Designing a helical minibinder for Hamiltosporidium frataxin

A tryptophan sits on a β-strand of frataxin from Hamiltosporidium, amid a site of strands, proline-rich stretches and the N-terminal tail. The binder is an 80-residue protein with two helices. All structures and binding effects here are computed, so however believable, they remain unmeasured predictions.

Target sequence: MIPNTLPHTLYTQLANKTLSNIYDYLDNQNIDSTLDYTNSVITYKVAGIGDYVFNKQPPLQQLWVSSPLSGPSHFECKDKQFIENKSKEEITGFIKKEIESIINKRNKR

Starting binder: MSREEIEELIELLEEFLREFRRNRRFWKRFLKRLIRRWRRNGGSPLLRRQIRSAREQIRHLDEAIEEFEEALREARRRLQ

The two are predicted to dock like this:
Amino acid sequence: MIPNTLPHTLYTQLANKTLSNIYDYLDNQNIDSTLDYTNSVITYKVAGIGDYVFNKQPPLQQLWVSSPLSGPSHFECKDKQFIENKSKEEITGFIKKEIESIINKRNKR
Amino acid sequence: MSREEIEELIELLEEFLREFRRNRRFWKRFLKRLIRRWRRNGGSPLLRRQIRSAREQIRHLDEAIEEFEEALREARRRLQ
């Protein structure tokens, strides 16, 4: 339906901004990893752990994360943030906690 | 709606469709990798959840592509 394009445009702007912020955060981490941001998909490969994927889900106006540690998570667009319903976690906070956990485990060995 | 407005709408719909199709191709490739990994790992529950989620991703993208393709056809008809 043609009237539905405005919400998709607003979602896309917010989602792209959020993904750009996540990319910048991951790019600043000093861990054995490979980071790619092509075609609006972030792939973050962490040596010895696995691959993170961050992707837009425009039909649901969500951001989806596939984590090698915790599996899939879906973050809904609420008040210009992306929040996971069960945990109430904001997506950037979610990834920061997982990356910090990886770094802490490596430093304690 | 003016001709110029219809042309702008067509461009926006085409842009959304390109993105949906790119995302669909990515998720199909990723799903294939997840299934291979799942078979090698004896049916890991985590991988099974990731596979289900990837299939849901593709299904939602297919629905959106169909809806936006219909909207694009309608907009093109109005331009003629």

Each variant carries one mutation in the binder and is compared with the template, the best design up to that point.

1. What does L9I do in helix 1, where the binder's leucine rests against target I2? The calculation has no real preference. Isoleucine touches I2 as well, so either branched hydrocarbon seems to serve, and the template keeps L9.

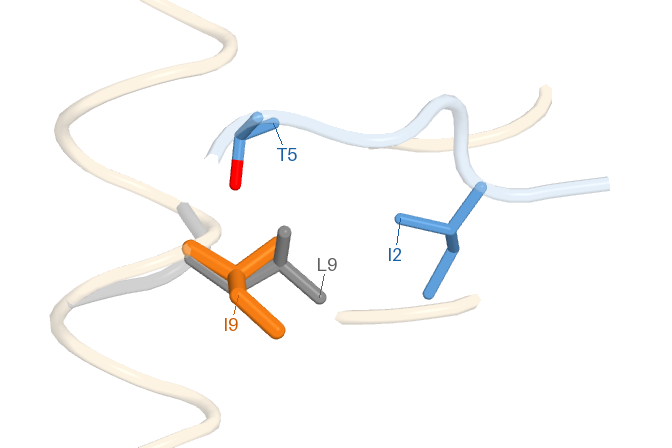
L9I near target I2 and T5, with the old side chain in gray, the new one in orange and target residues in blue. These views use one predicted model apiece and draw its polar contacts as dashes; the text counts only contacts that most of the models share.

2. How does L61R fare in helix 2, where the leucine makes no lasting contact with frataxin? It is strongly disfavored, and no reliable complex emerges. Contacts do not explain this, though leucine may support the packing between the binder's helices in a way that charged arginine cannot.

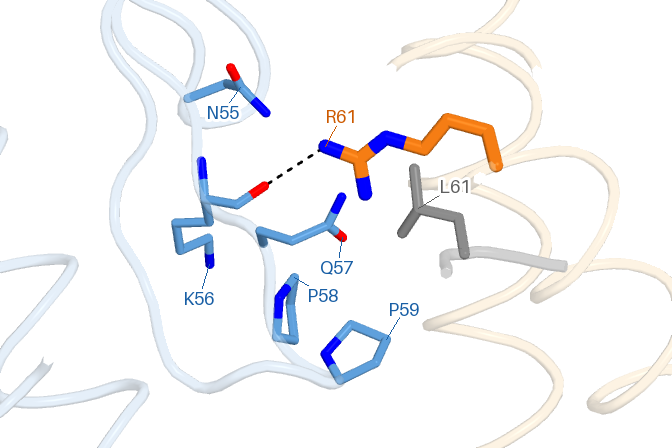
L61R beside target N55, K56, Q57, P58 and P59.

3. What about L46R, at a helix 2 leucine that only grazes the target loop from P68 to G71? The calculation disfavors it and cannot place the binder with confidence. That uncharged, partly hydrophobic loop may offer arginine too little to pay for shedding its water.

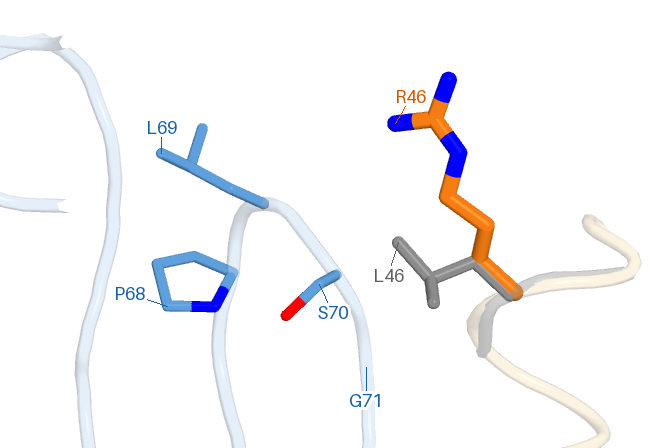
L46R with target P68, L69, S70 and G71.

4. In helix 1, binder F30 leans on target V53, so what follows from F30I? This variant is disfavored, with its docking left uncertain. Isoleucine is also hydrophobic, but probably lacks the reach and flat face to cover the strand.

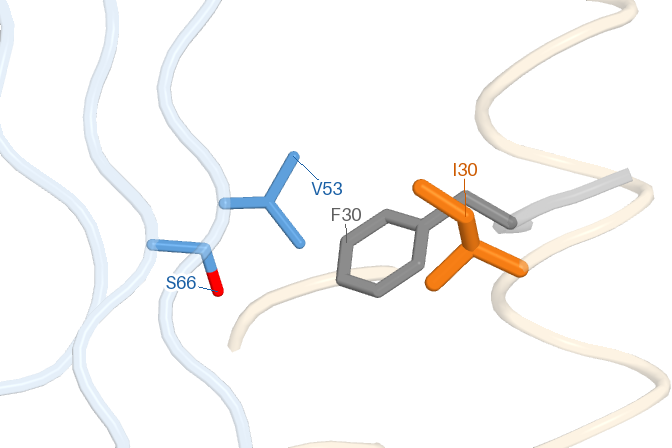
F30I with target V53 and S66.

5. How is Q50E received, given that this helix 2 glutamine hydrogen-bonds to target S66 and the backbone of S67? It comes out about level, and the template stands. The binder shifts, and E50 touches target G50 and P68 and bonds to the backbone of D51, close to that residue's own negative charge. Binder F16 and F20 find target P59, while the salt bridge from binder E19 to target K56 is among the losses. These changes may roughly cancel.

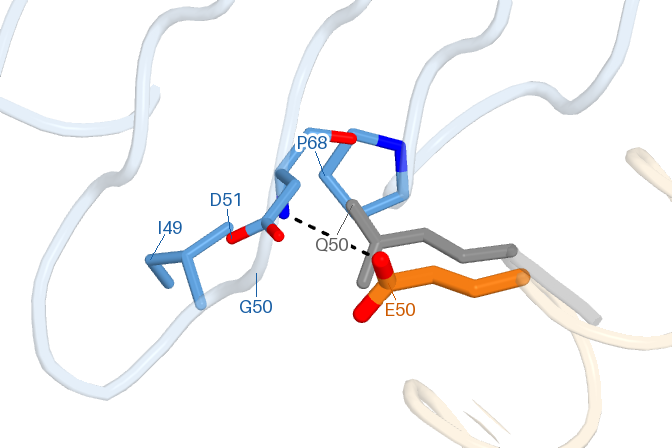
Q50E with target I49, G50, D51 and P68.

6. What happens with E19R, at the helix 1 glutamate that pairs with target K56? The calculation heavily disfavors the reversal and yields no dependable binding mode. Putting a positive charge near the lysine plausibly turns attraction into repulsion.

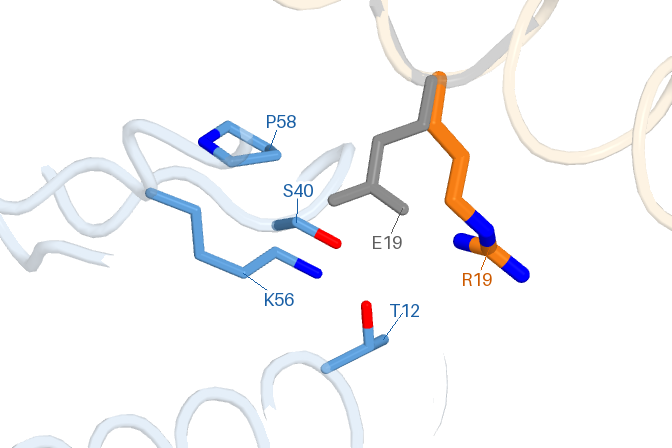
E19R with target T12, S40, K56 and P58.

7. Binder R49 lies against target P72, so how does R49P compare? Proline is disfavored, and the binder's position becomes doubtful. It removes a long side chain and a backbone hydrogen-bond donor, which could both uncover P72 and distort helix 2.

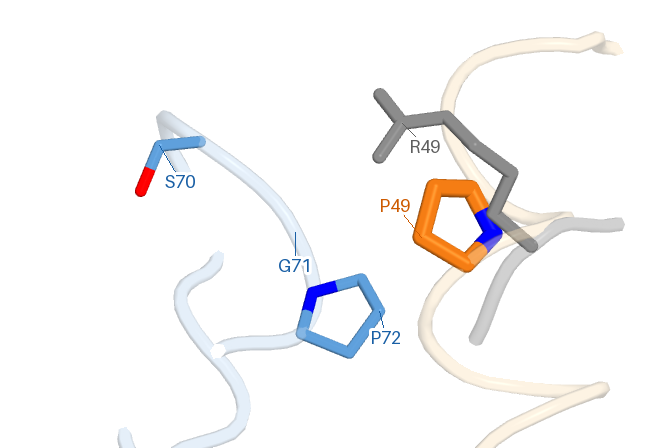
R49P with target S70, G71 and P72.

8. What comes of E56A, where the helix 2 glutamate packs against target W64? The calculation disfavors this mutation and finds no convincing arrangement. Alanine suits a helix, so the likelier cost is losing the methylene groups that can lie along the tryptophan ring.

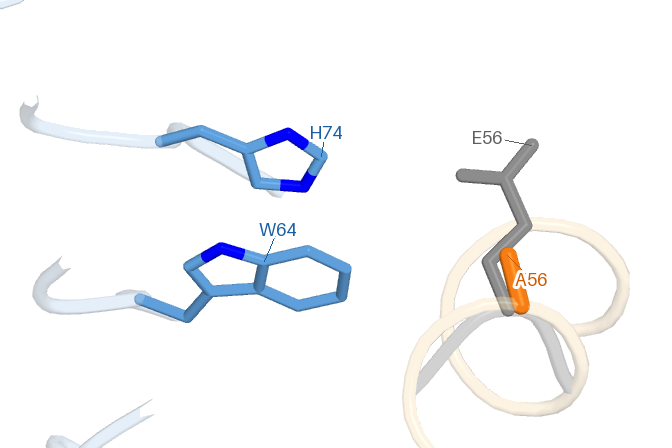
E56A with target W64 and H74.

9. How does E19L fare, putting a neutral side chain in place of the partner of target K56? It is strongly disfavored, with no trustworthy complex. Since leucine fails as arginine does, avoiding repulsion is apparently not enough, and the carboxylate itself seems to matter.

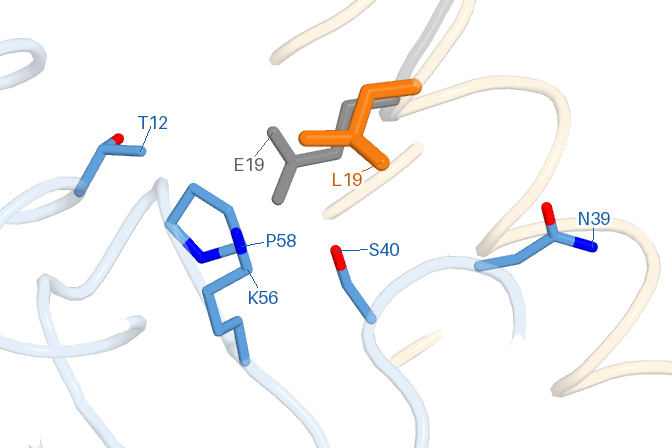
E19L with target T12, N39, S40, K56 and P58.

10. What does F16Q do in helix 1, where the phenylalanine rests on target H8? The calculation strongly favors it, and it becomes the template. Q16 has no persistent target contact, but binder F68 now meets target T5 and L6, and binder L46 settles on target S70. Binder L9, E19 and F20 lose their contacts with target I2, K56 and P58, respectively. Removing the ring may let the target's tail lie more comfortably against the binder.

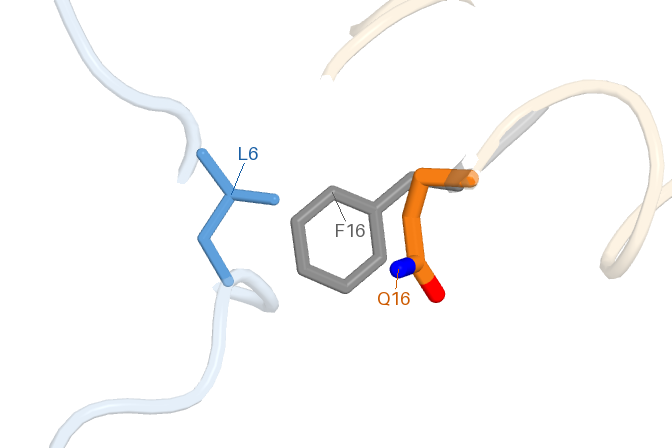
F16Q with target L6.

11. What of Q57E in helix 2, where the binder's glutamine hydrogen-bonds to target N55 and Q57 and packs on W64? This variant is sharply disfavored and has no reliable placement. Glutamate keeps the shape but cannot donate a hydrogen bond, and it probably leaves a charge poorly solvated among neutral partners.

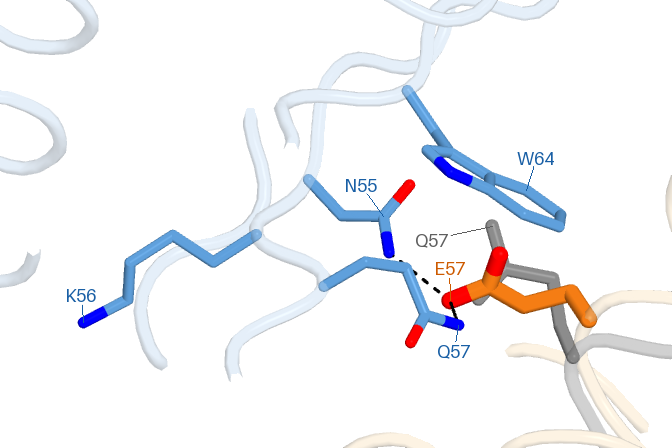
Binder Q57E with target N55, K56, Q57 and W64.

12. Binder Q16 holds nothing steadily on the target, so what does Q16Y bring? The calculation disfavors it by a wide margin. Tyrosine packs on target H8 and bonds to the backbone of H8 and T9. The binder shifts, regaining the starting contacts with target I2, K56 and P58 but losing those of L46 with target S70 and Q50 with target S67. Both aromatics trail glutamine here, suggesting that a ring enforces a poorer overall fit despite its local contacts.

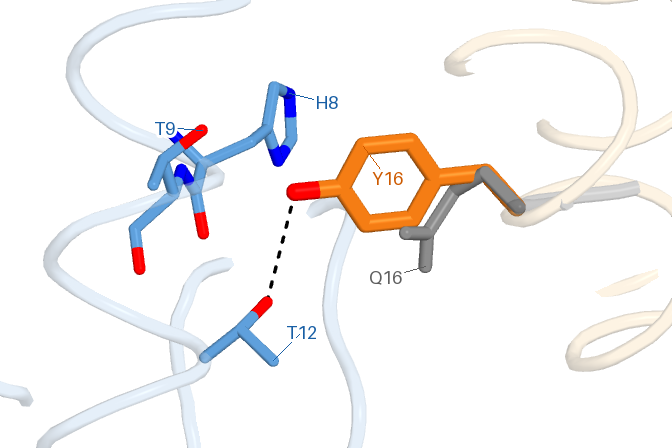
Q16Y with target H8, T9 and T12.

13. How does Q57H compare with the glutamine that links the binder to target N55, Q57 and W64? Histidine is strongly disfavored, leaving the docking unresolved. It can donate and accept hydrogen bonds, but its rigid ring presumably cannot match the amide's geometry.

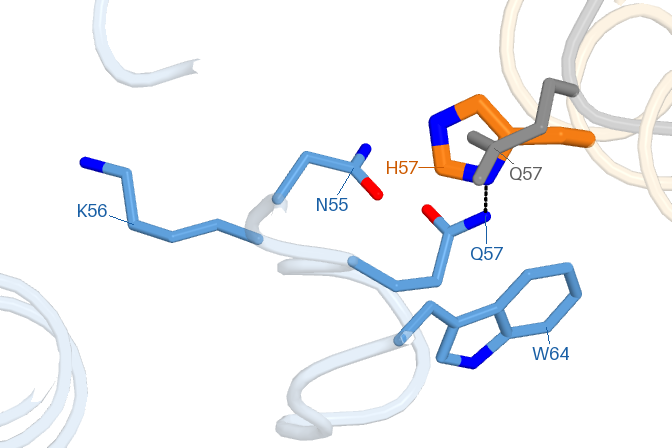
Binder Q57H with target N55, K56, Q57 and W64.

14. In this template binder E19 only brushes target N39 and S40, so what is the effect of E19H? The calculation strongly disfavors it and settles on no credible complex. Such faint contacts do not account for the result. All three replacements remove the negative charge, which may matter near target K56 even without a steady salt bridge.

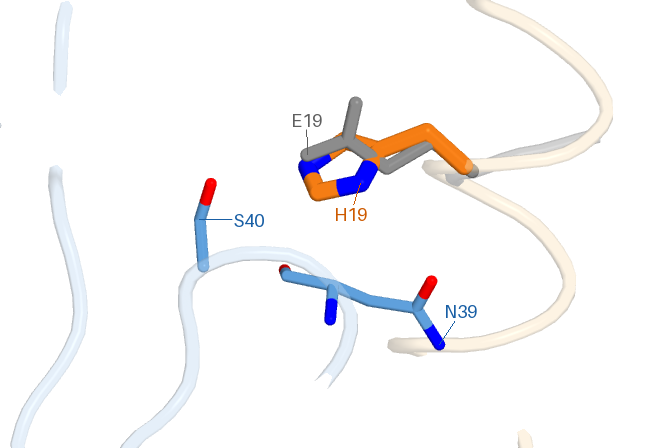
E19H with target N39 and S40.

15. What happens when Q57F replaces the amide that bonds to target N55 and Q57 and rests on W64? It is heavily disfavored. The binder moves, and phenylalanine touches only target Q57. Binder F20 gains target P59, but R22 loses target N39 and F26 loses target V53. Together, the replacements at this position suggest a need for glutamine's particular reach and hydrogen bonding.

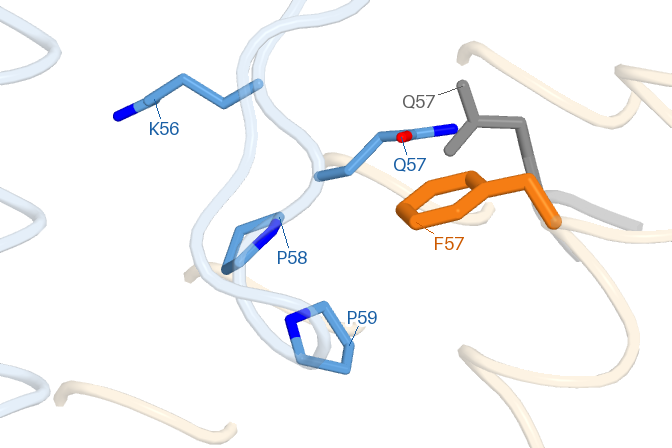
Binder Q57F with target K56, Q57, P58 and P59.

16. How does W27F fare in helix 1, where the tryptophan covers target V53 and N55? The mutation is favored by the calculation and joins F16Q in the template. Phenylalanine keeps both contacts, and binder F30 now also reaches target S66. The smaller ring may let the helix sit more snugly on the sheet.

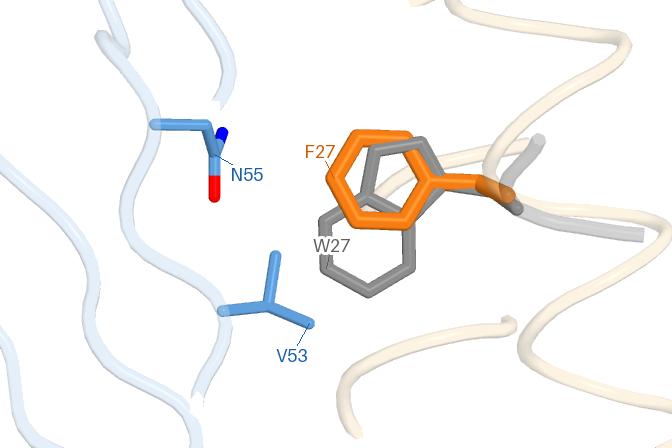
W27F with target V53 and N55.

17. What does N23H change, at a helix 1 asparagine that hydrogen-bonds to the backbone of target N39? The calculation disfavors it, so N23 stays. Histidine preserves the bond and adds a contact with target V41, which leaves the decline unexplained by contacts alone.

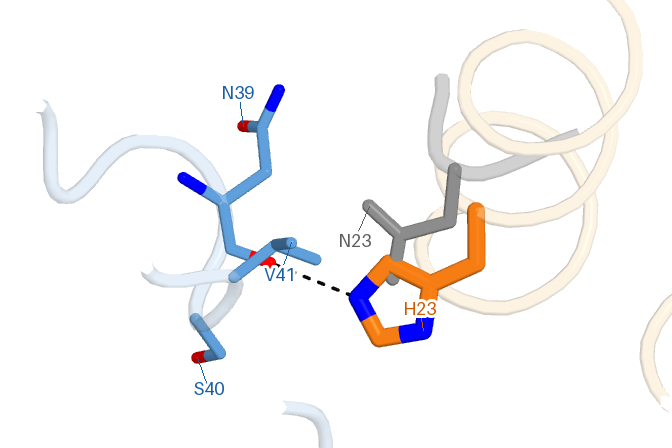
N23H with target N39, S40 and V41.

18. In helix 2, binder H60 hydrogen-bonds to target Q57 and touches W64, so what results from H60I? Isoleucine is favored and is carried forward. It gives up the hydrogen bond but packs against target Q57, P59 and W64. Binder F20 now covers target P58 and P59, and the salt bridge from E19 to target K56 returns. A branched hydrocarbon probably suits the space between proline and tryptophan better than a polar ring does.

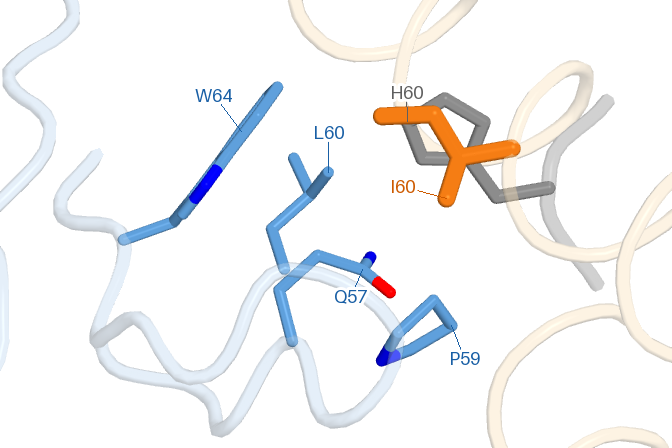
H60I with target Q57, P59, L60 and W64.

The best design overall is F16Q/W27F/H60I, which the calculation strongly favors over the start and models with a confident interface.

Final binder: MSREEIEELIELLEEQLREFRRNRRFFKRFLKRLIRRWRRNGGSPLLRRQIRSAREQIRILDEAIEEFEEALREARRRLQ

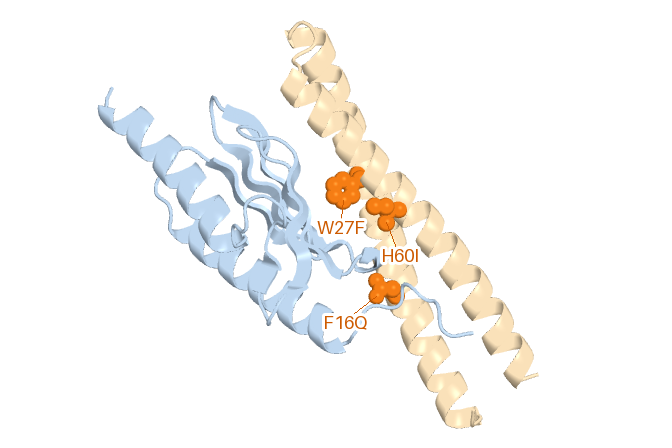
The final complex, with the target in pale blue, the binder in pale orange and the side chains that differ from the start as orange spheres.

Against this target, the predictions favor well-fitted nonpolar cover around a few specific polar contacts. On helix 1, phenylalanines at 26, 27 and 30 cover target V53 and its neighbors, with phenylalanine preferred to tryptophan at 27 and to isoleucine at 30. Binder F20 lies on target P58 and P59. Position 19 does best as glutamate, facing target K56, and position 16 as glutamine, which touches target P7 in the final model.

On helix 2, target W64 is best met by a side chain longer than alanine at 56, glutamine at 57 and isoleucine at 60. Binder L46, R49 and Q50 engage the stretch from target S66 to P72. The final model also has binder E67 and F68 holding the target's tail, and R33 and R37 pairing with target D51, though these positions are untested, as are 20 and 26.

The predictions argue against aromatic rings at binder position 16, replacing E19 or Q57, arginine at 46 or 61, proline at 49 and histidine at 23. An added contact is worth having only when the rest of the modelled interface still fits.